Target, the Fe-S cluster protector protein from Nitrospirales: MAMELCSKCGKPGEPVEEPLYMGKIEPLIKANVCLPCWTEWTNMRVMVINELRLNLGDPSGREQLKQQMWTFLNLPKDE

Starting antibody Fv, heavy and light chains: VH: QVQLVQSGGGVVQPRRSLRLSCAASGFTFSNNVMHWVRQAPGKGLEWVAVIGQDGSSKYYADSVKGRFTVSRDNSKNTLYLQMNSLRAEDTSVYYCARAENILGEGYRINRVLDTWGQGTLVTVSS VL: QPVLTQPPSASGSPGQRVTISCSGSSSNIGSRFVNWYQQLPGTAPKLLIYSNNKRPSGVPDRFSGSKSGTSASLAISGLQSEDEAVYYCAAWDGSDDGYMVFGGGTKLTVL

Predicted starting complex, target first:
Amino acid sequence: MAMELCSKCGKPGEPVEEPLYMGKIEPLIKANVCLPCWTEWTNMRVMVINELRLNLGDPSGREQLKQQMWTFLNLPKDE
Amino acid sequence: QVQLVQSGGGVVQPRRSLRLSCAASGFTFSNNVMHWVRQAPGKGLEWVAVIGQDGSSKYYADSVKGRFTVSRDNSKNTLYLQMNSLRAEDTSVYYCARAENILGEGYRINRVLDTWGQGTLVTVSS
Amino acid sequence: QPVLTQPPSASGSPGQRVTISCSGSSSNIGSRFVNWYQQLPGTAPKLLIYSNNKRPSGVPDRFSGSKSGTSASLAISGLQSEDEAVYYCAAWDGSDDGYMVFGGGTKLTVL
Repeated sequence: MAMELCSKCGKPGEPVEEPLYMGKIEPLIKANVCLPCWTEWTNMRVMVINELRLNLGDPSGREQLKQQMWTFLNLPKDE
Repeated sequence: QVQLVQSGGGVVQPRRSLRLSCAASGFTFSNNVMHWVRQAPGKGLEWVAVIGQDGSSKYYADSVKGRFTVSRDNSKNTLYLQMNSLRAEDTSVYYCARAENILGEGYRINRVLDTWGQGTLVTVSS
Repeated sequence: QPVLTQPPSASGSPGQRVTISCSGSSSNIGSRFVNWYQQLPGTAPKLLIYSNNKRPSGVPDRFSGSKSGTSASLAISGLQSEDEAVYYCAAWDGSDDGYMVFGGGTKLTVL
């Protein structure tokens, strides 16, 4: 039932079961991010948007938020 | 150039304390999980500790749990290992190492230690 | 005892092929990726093979890795004198808290 290894905490954990509507990266998140760590990101996300004054209607704001998520969840870098 | 430079080793009596340092340069230190690995003279590698990106997640091998504390100061790009209640069996070369998560097959992640410090000898003897 | 089991030594002549085995369990090699580290005399380990069979930039293609079941193997073809080193396999162990485990190391001698 538990995933083998969470990218952020490094432990087996419960996967995220609900749809995330994250497009191409959703399979990566579901395979590698446990529910508790995903929840931490969703809480941090609000602070990131406010602190960096991100405009999510703008592609650059969305890309910046994705980069913050990538680093926070310790997701693998592109080759 | 990615580099880890270690300091703080030496000879110390049993039950005493010692703190090791590992200074990072050439990368954004706060983006990487860091590890400590040790090697007793003439022996193999033994994992010791890991610390998360912001320093909040820490895990230890059973052999050092309760005696060693890993920490980091991201403003100084420095990783630390506080070693208390030292024993003769803690005598080792201690390495710090940078971890990276690598995408593997099937969306699975592998963690590697891609950069190692030069090592610091700690000798515990009476 | 190390969690992953390697032969303590291996040897070969220049130009030959040598293999180094690594035996683990379902909680590590059986369910995780295997990495290999090379430790030249008097130096820190360096990453040699990752994710079972992949080479970092700068590692010659005469080094190759494989995994089957709960075992892994490092192969070195075209053996050269500079390959004299200790080779360690490593994997994460998911049996508890998810920590890294190493093999005992194999000292390779080039004859």

The site comprised the target's loop residues Glu4 to Pro12 and Asn74 to Lys77, together with helical Pro27, Leu28, Ala31 and Asn32. Heavy CDR-H3 supplied much of the starting interface, flanked by CDR-H2 and the light chain. Numbering is sequential along each chain, and residues not marked heavy or light are the target's. All structures and binding effects here were predicted, not measured.

Round 1 made heavy Asp54→Ser/Asn101→Ile/Leu103→Ile/Arg111→Ile. Heavy Asn101 had hydrogen-bonded to the backbone of Ser7 and Asn74, and heavy Arg111 to that of Ser7. Heavy Leu103 lay against Pro76, while heavy Asp54 had no stable partner. Against the parent sequence, predicted binding was judged far worse. No reliable pose emerged. Losing backbone hydrogen bonds may have mattered, but no single change could be blamed.

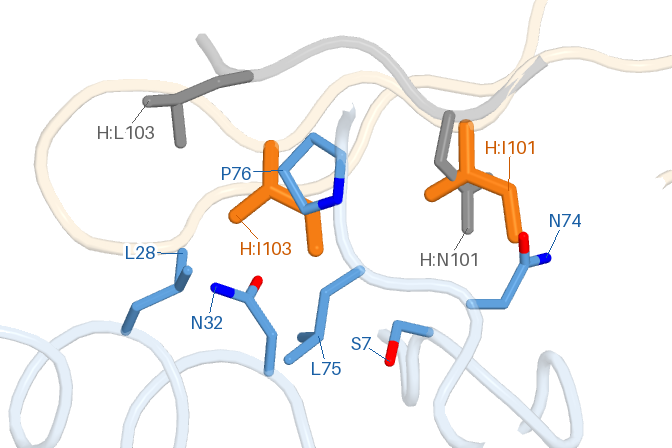
Heavy Asn101→Ile/Leu103→Ile overlaid on the earlier pose near Ser7, Asn74 and Pro76, with old side chains gray, new ones orange and target residues blue. These views use one predicted model apiece and draw its polar contacts as dashes; some don't hold up in repeat predictions, and the text doesn't count them.

Round 2 made heavy Ile109→Val in CDR-H3. The isoleucine had rested against Asn32 and Pro76, with its backbone hydrogen-bonded to Asn32. The variant fell far short of the parent sequence in predicted binding and could not be placed with confidence. Valine is only one carbon smaller, which suggested that a close fit mattered here.

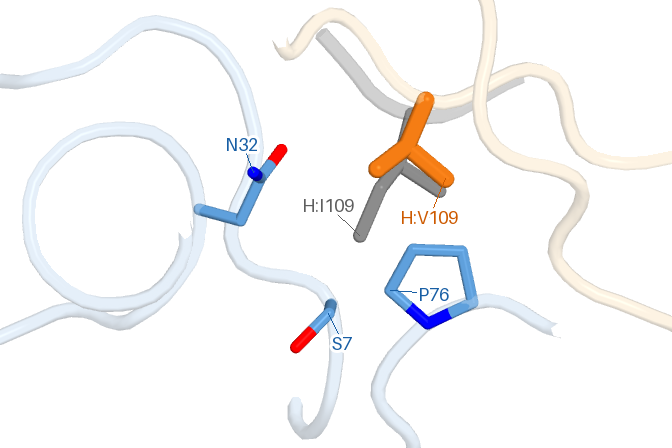
Heavy Ile109→Val beside Ser7, Asn32 and Pro76.

Round 3 tried heavy Val33→Glu in CDR-H1, where the valine had only grazed Asn74. Modelled binding dropped sharply, and the pose became uncertain. A carboxylate is costly to strip of water, and this sheltered-looking spot may have offered little in return.

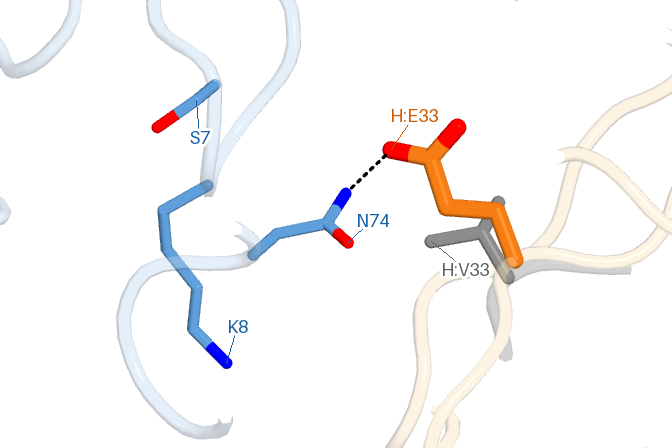
Heavy Val33→Glu near Ser7, Lys8 and Asn74.

Round 4 combined heavy Tyr59→Val/Tyr107→Pro with light Arg32→Lys/Gly98→Asp. Heavy Tyr59 had leaned on Lys11, and heavy Tyr107 had covered Pro27 and Leu28 while its backbone bonded to Asn32. Light Arg32 had formed a salt bridge with Glu4, and light Gly98 had no regular contact. Predicted binding was judged much weaker, with no dependable pose. Removing both aromatic rings and constraining CDR-H3 with proline were plausible causes, though neither was isolated.

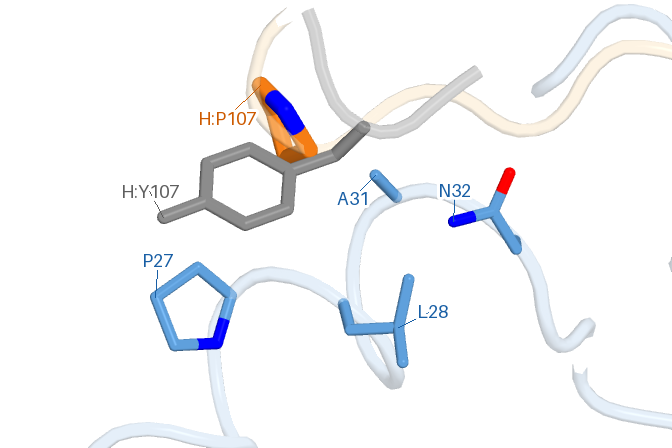
Heavy Tyr107→Pro beside Pro27, Leu28 and Asn32.

Round 5 made light Gly94→Trp in CDR-L3, where the glycine had held no steady contact. The variant outperformed the parent sequence in predicted binding and replaced it. The tryptophan lay against Glu4 and hydrogen-bonded to it, while heavy Ile109 gained packing against Leu5 and Ser7. An indole probably suited glutamate because it offers both a broad face for the side-chain carbons and an NH donor.

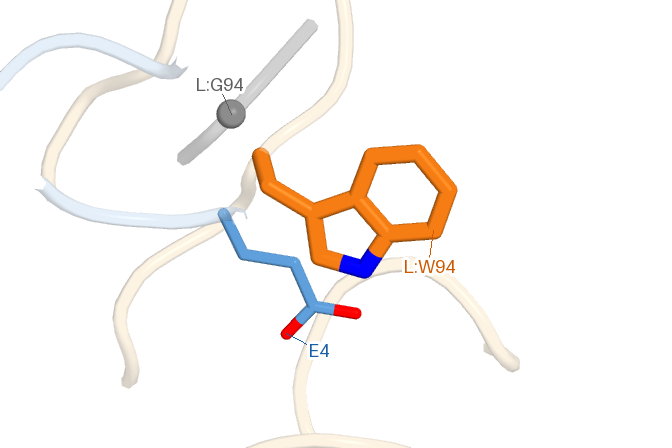
Light Gly94→Trp beside Glu4.

Round 6 tried light Ser31→Arg in CDR-L1, where the serine had just brushed Glu4. Binding dropped, according to the model. The arginine did pack against Glu4 and form a salt bridge, but light Trp94 lost its hydrogen bond to that glutamate, and heavy Ile109 its backbone bond to Asn32. Despite gains around Pro12, Pro76 and Lys77, the extra cation seemed to compete for an already well-attended partner.

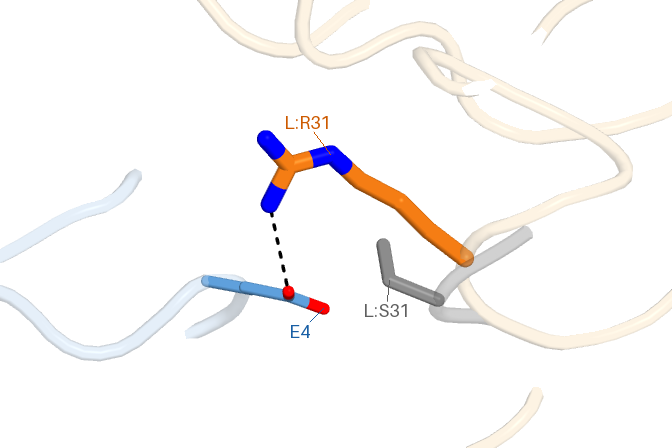
Light Ser31→Arg beside Glu4.

Round 7 combined heavy Val33→Phe/Gln53→Met/Arg108→Ser with light Ser31→Ala. Heavy Gln53 had hydrogen-bonded to Lys8 and the Thr71 backbone and rested on Asn74, while heavy Arg108 had paired with Glu4. Heavy Val33 and light Ser31 had only skimmed Asn74 and Glu4, respectively. Predicted binding was judged far poorer, and the pose was unresolved. Lost polar contacts or crowding by the phenylalanine could each have contributed.

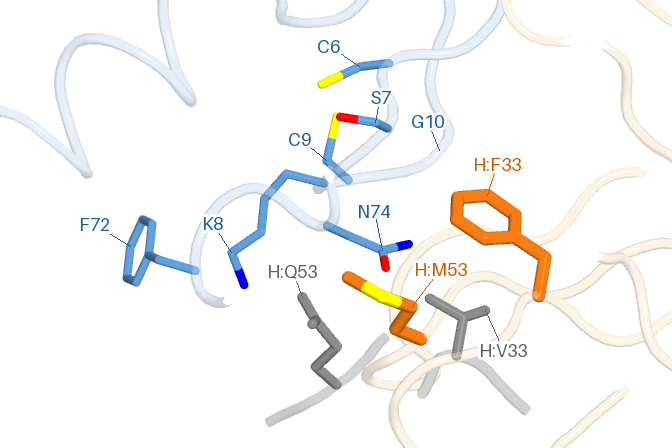
Heavy Gln53→Met/Val33→Phe near Ser7, Lys8 and Asn74.

Round 8 made heavy Leu113→Ala, at a CDR-H3 position with no persistent target contact. In predicted binding it underperformed the parent sequence by a wide margin. The alanine made no steady contact either, yet hydrogen bonds from heavy Gln53 to Lys8 and from light Trp94 to Glu4 disappeared. The effect was presumably indirect, perhaps through how the loop was supported in this sequence.

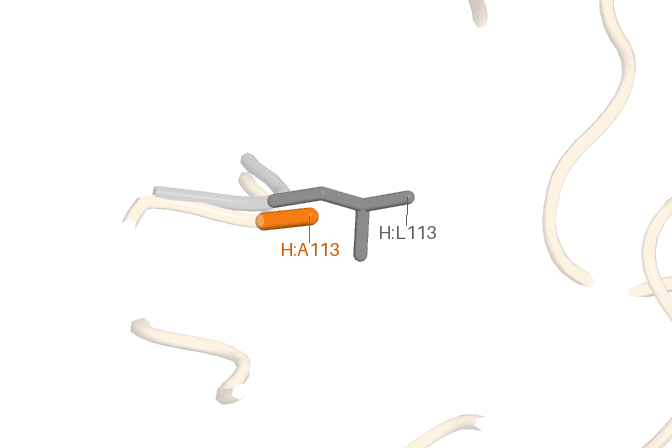
Heavy Leu113→Ala, with no target residue close enough to draw.

Round 9 tried heavy Val33→Pro/Tyr107→Lys/Arg108→Ser with light Arg32→Tyr. Heavy Val33 had been at the edge of Asn74, and heavy Tyr107 had engaged Pro27, Leu28 and Asn32. Both arginines had formed salt bridges with Glu4, the light one also touching Leu5. Modelled binding fell steeply, leaving no trustworthy pose. The set removed two positive partners for Glu4 and put a charge opposite a hydrophobic patch, either of which could have hurt.

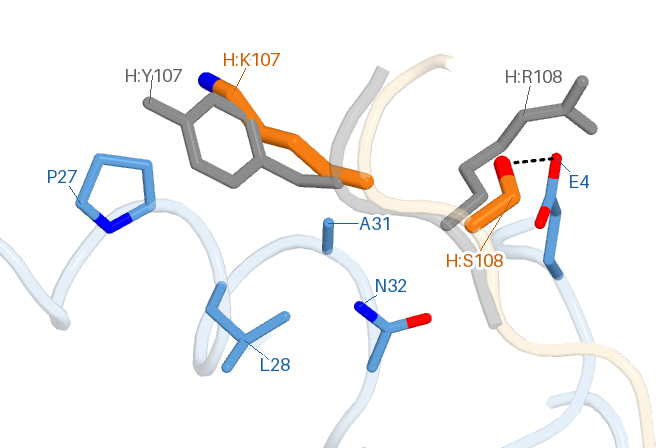
Heavy Tyr107→Lys/Arg108→Ser near Glu4, Pro27, Leu28 and Asn32.

Round 10 combined heavy Gln53→Phe/Asn101→Pro with light Arg32→Ala/Trp94→Ile. Heavy Gln53 had engaged Lys8, Thr71 and Asn74, and heavy Asn101 the backbone of Ser7 and Asn74. Both light residues had held Glu4, with the arginine also against Leu5. Predicted binding was judged far worse, and the complex could not be modelled reliably. None of the replacement side chains could donate a hydrogen bond, a likely collective cost.

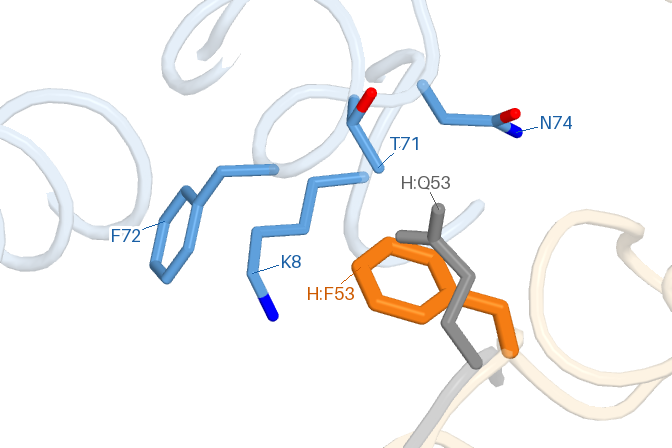
Heavy Gln53→Phe near Lys8, Thr71 and Asn74.

Round 11 made heavy Glu100→Met in CDR-H3, where the glutamate had formed a salt bridge with Lys77. The variant trailed the parent sequence badly in predicted binding and had no well-defined pose. Methionine has similar reach but no charge, so the lost ion pair was the simplest explanation, though the loop's shape may also have suffered.

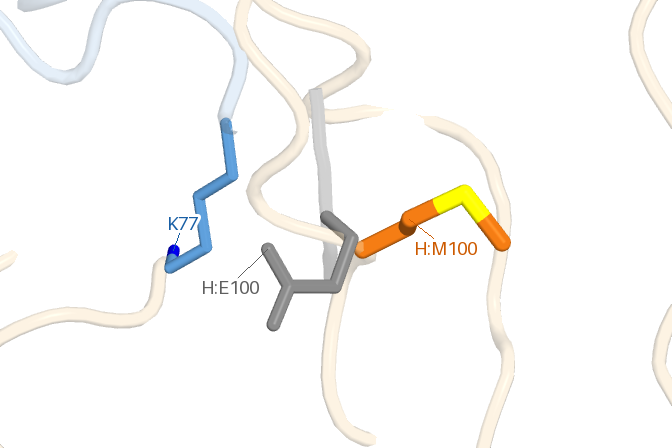
Heavy Glu100→Met overlaid on the earlier pose beside Lys77.

Round 12 tried heavy Arg111→Thr, replacing a side chain that had hydrogen-bonded to the Ser7 backbone. Binding dropped heavily in the model, and no pose was convincing. The short, polar threonine may have given up that bond without supplying enough packing to compensate.

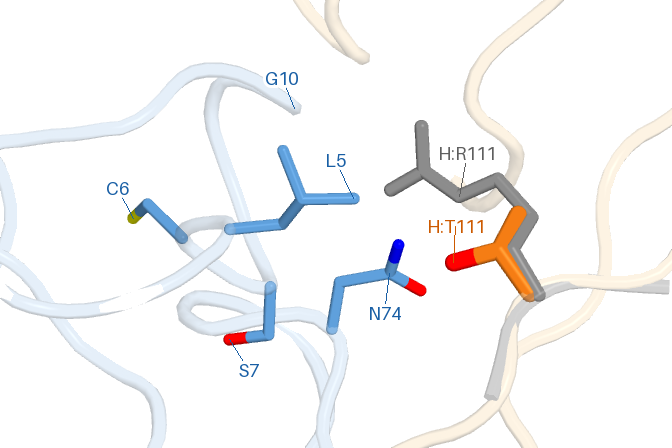
Heavy Arg111→Thr near Leu5, Cys6 and Ser7.

Round 13 combined heavy Gly52→Phe/Arg108→Lys/Arg111→Ile with light Ser31→Asn. Heavy Gly52 had lacked a steady contact, heavy Arg108 had paired with Glu4, heavy Arg111 had bonded to the Ser7 backbone, and light Ser31 had grazed Glu4. Predicted binding was judged better, and this became the parent sequence.

The phenylalanine covered Lys8, Cys9 and Gly10, the isoleucine met Leu5, and the asparagine hydrogen-bonded to Glu4, while the lysine found no stable partner. Heavy Ser57 and Tyr59 picked up Cys9, heavy Gln53 traded its hydrogen bonds for one to Asn74, and heavy Asn101 let go of Ser7. New nonpolar packing probably outweighed the lost polar bonds. Credit belonged to the whole set, especially as heavy Ile111 had also appeared in the poor combination of round 1.

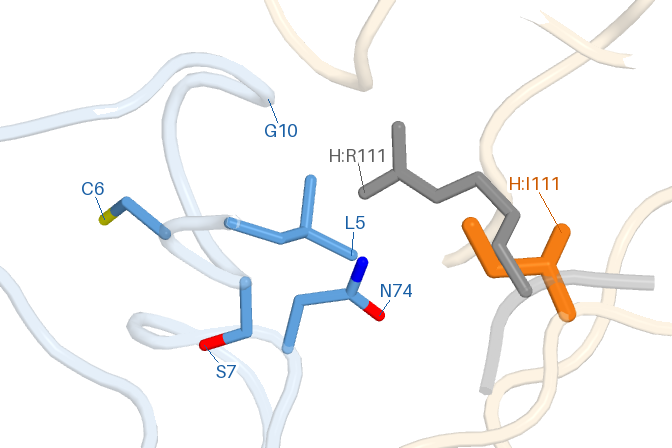
Heavy Arg111→Ile near Leu5, Cys6 and Ser7.

Round 14 made heavy Leu103→Tyr in CDR-H3. The leucine had packed against Pro76 and shared a backbone hydrogen bond with Lys77. The variant greatly underperformed the parent sequence in predicted binding. The tyrosine reached Leu28 and Pro76 and bonded to the Pro76 backbone, and contacts were gained at Glu4 and Asn32. However, heavy Glu100 lost Lys77 and heavy Ser57 lost Cys9. The larger ring may have unseated its neighbours, but the contacts did not explain so large a fall.

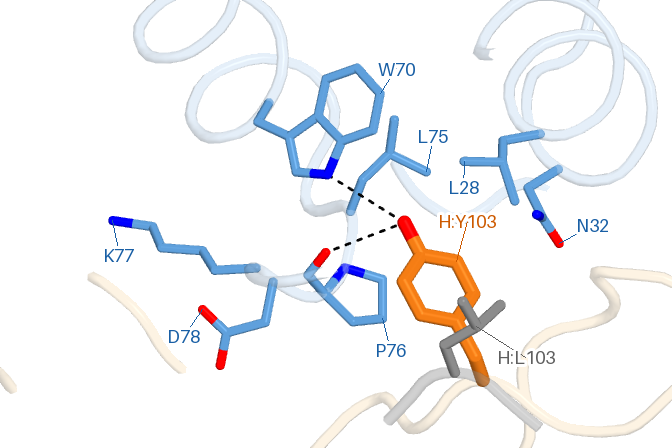
Heavy Leu103→Tyr near Leu28, Pro76 and Lys77.

Round 15 tried heavy Leu113→Ala on the current parent sequence, where the leucine still had no steady target contact. Modelled binding rose, and the change was carried forward. The alanine stayed clear of the target, but salt bridges formed from heavy Asp54 to Lys8 and heavy Lys108 to Glu4, and heavy Ile109 regained its backbone bond to Asn32. Some packing at Lys8, Gly10 and Lys77 was lost. Since this same change had been very costly in round 8, its effect apparently depended on the round 13 changes, perhaps through a different seating of CDR-H3.

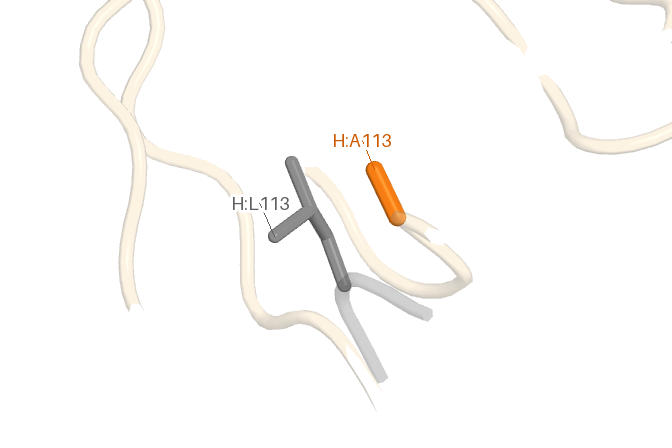
Heavy Leu113→Ala, with no target residue within drawing range.

Round 16 made light Asn31→Val, where the asparagine by then only skirted Glu4. Predicted binding was judged about equivalent, and the parent sequence stayed. The valine rested against Glu4, and heavy Tyr59 regained Gly10. This peripheral position seemed to accept a small neutral side chain, polar or not.

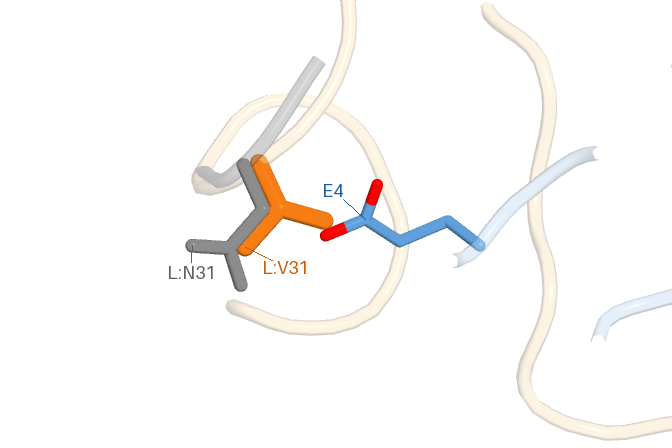
Light Asn31→Val beside Glu4.

Round 17 made heavy Ile109→Arg. The isoleucine had nestled among Asn32, Leu75 and Pro76, with its backbone bonded to Asn32. The variant ranked far below the parent sequence in predicted binding. The arginine hydrogen-bonded to Asn32 and the Leu5 backbone and lay against Ser7 and Pro76, but the pose shifted. Contacts gained at Pro76 and Lys77 came with losses at Glu4, Leu5 and Cys9. Together with the valine result, this suggested a pocket sensitive to both size and polarity.

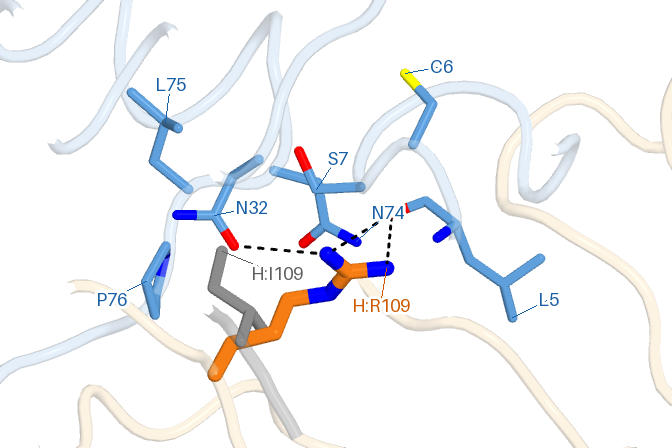
Heavy Ile109→Arg near Leu5, Ser7, Asn32 and Pro76.

The best design was that of round 15, carrying heavy Gly52→Phe/Arg108→Lys/Arg111→Ile/Leu113→Ala and light Ser31→Asn/Gly94→Trp. It had a confidently modelled interface and was predicted to bind far better than the start.

Its sequence: VH: QVQLVQSGGGVVQPRRSLRLSCAASGFTFSNNVMHWVRQAPGKGLEWVAVIFQDGSSKYYADSVKGRFTVSRDNSKNTLYLQMNSLRAEDTSVYYCARAENILGEGYKINIVADTWGQGTLVTVSS VL: QPVLTQPPSASGSPGQRVTISCSGSSSNIGNRFVNWYQQLPGTAPKLLIYSNNKRPSGVPDRFSGSKSGTSASLAISGLQSEDEAVYYCAAWDWSDDGYMVFGGGTKLTVL

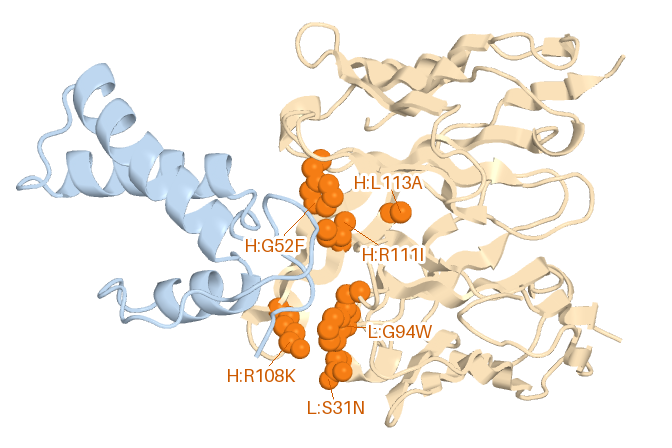
The whole final complex, with the target pale blue, the binder pale orange and side chains that differ from the start as orange spheres.

The predictions favored a nonpolar centre, with heavy Ile109 fitted among Asn32, Leu75 and Pro76, heavy Tyr107 over Pro27 and Leu28, and heavy Ile111 and light Trp92 on Leu5. Around Glu4 they favored the indole of light Trp94 beside the positive charges of light Arg32 and heavy Lys108. In CDR-H2, aromatic heavy Phe52 and Tyr59 covered Cys9 to Lys11, and acidic heavy Asp54 met Lys8. The amides of heavy Gln53 and Asn101 hydrogen-bonded to Asn74. Of these positions, only heavy 109 and light 94 had their preferred residue supported by single changes alone.

The predictions disfavored valine or arginine at heavy 109, threonine at heavy 111, glutamate at heavy 33 and another arginine at light 31. They also argued against heavy Glu100→Met and Leu103→Tyr, although neither original residue kept a steady contact in the best design. Alanine at heavy 113 was favored only once the round 13 changes were in place.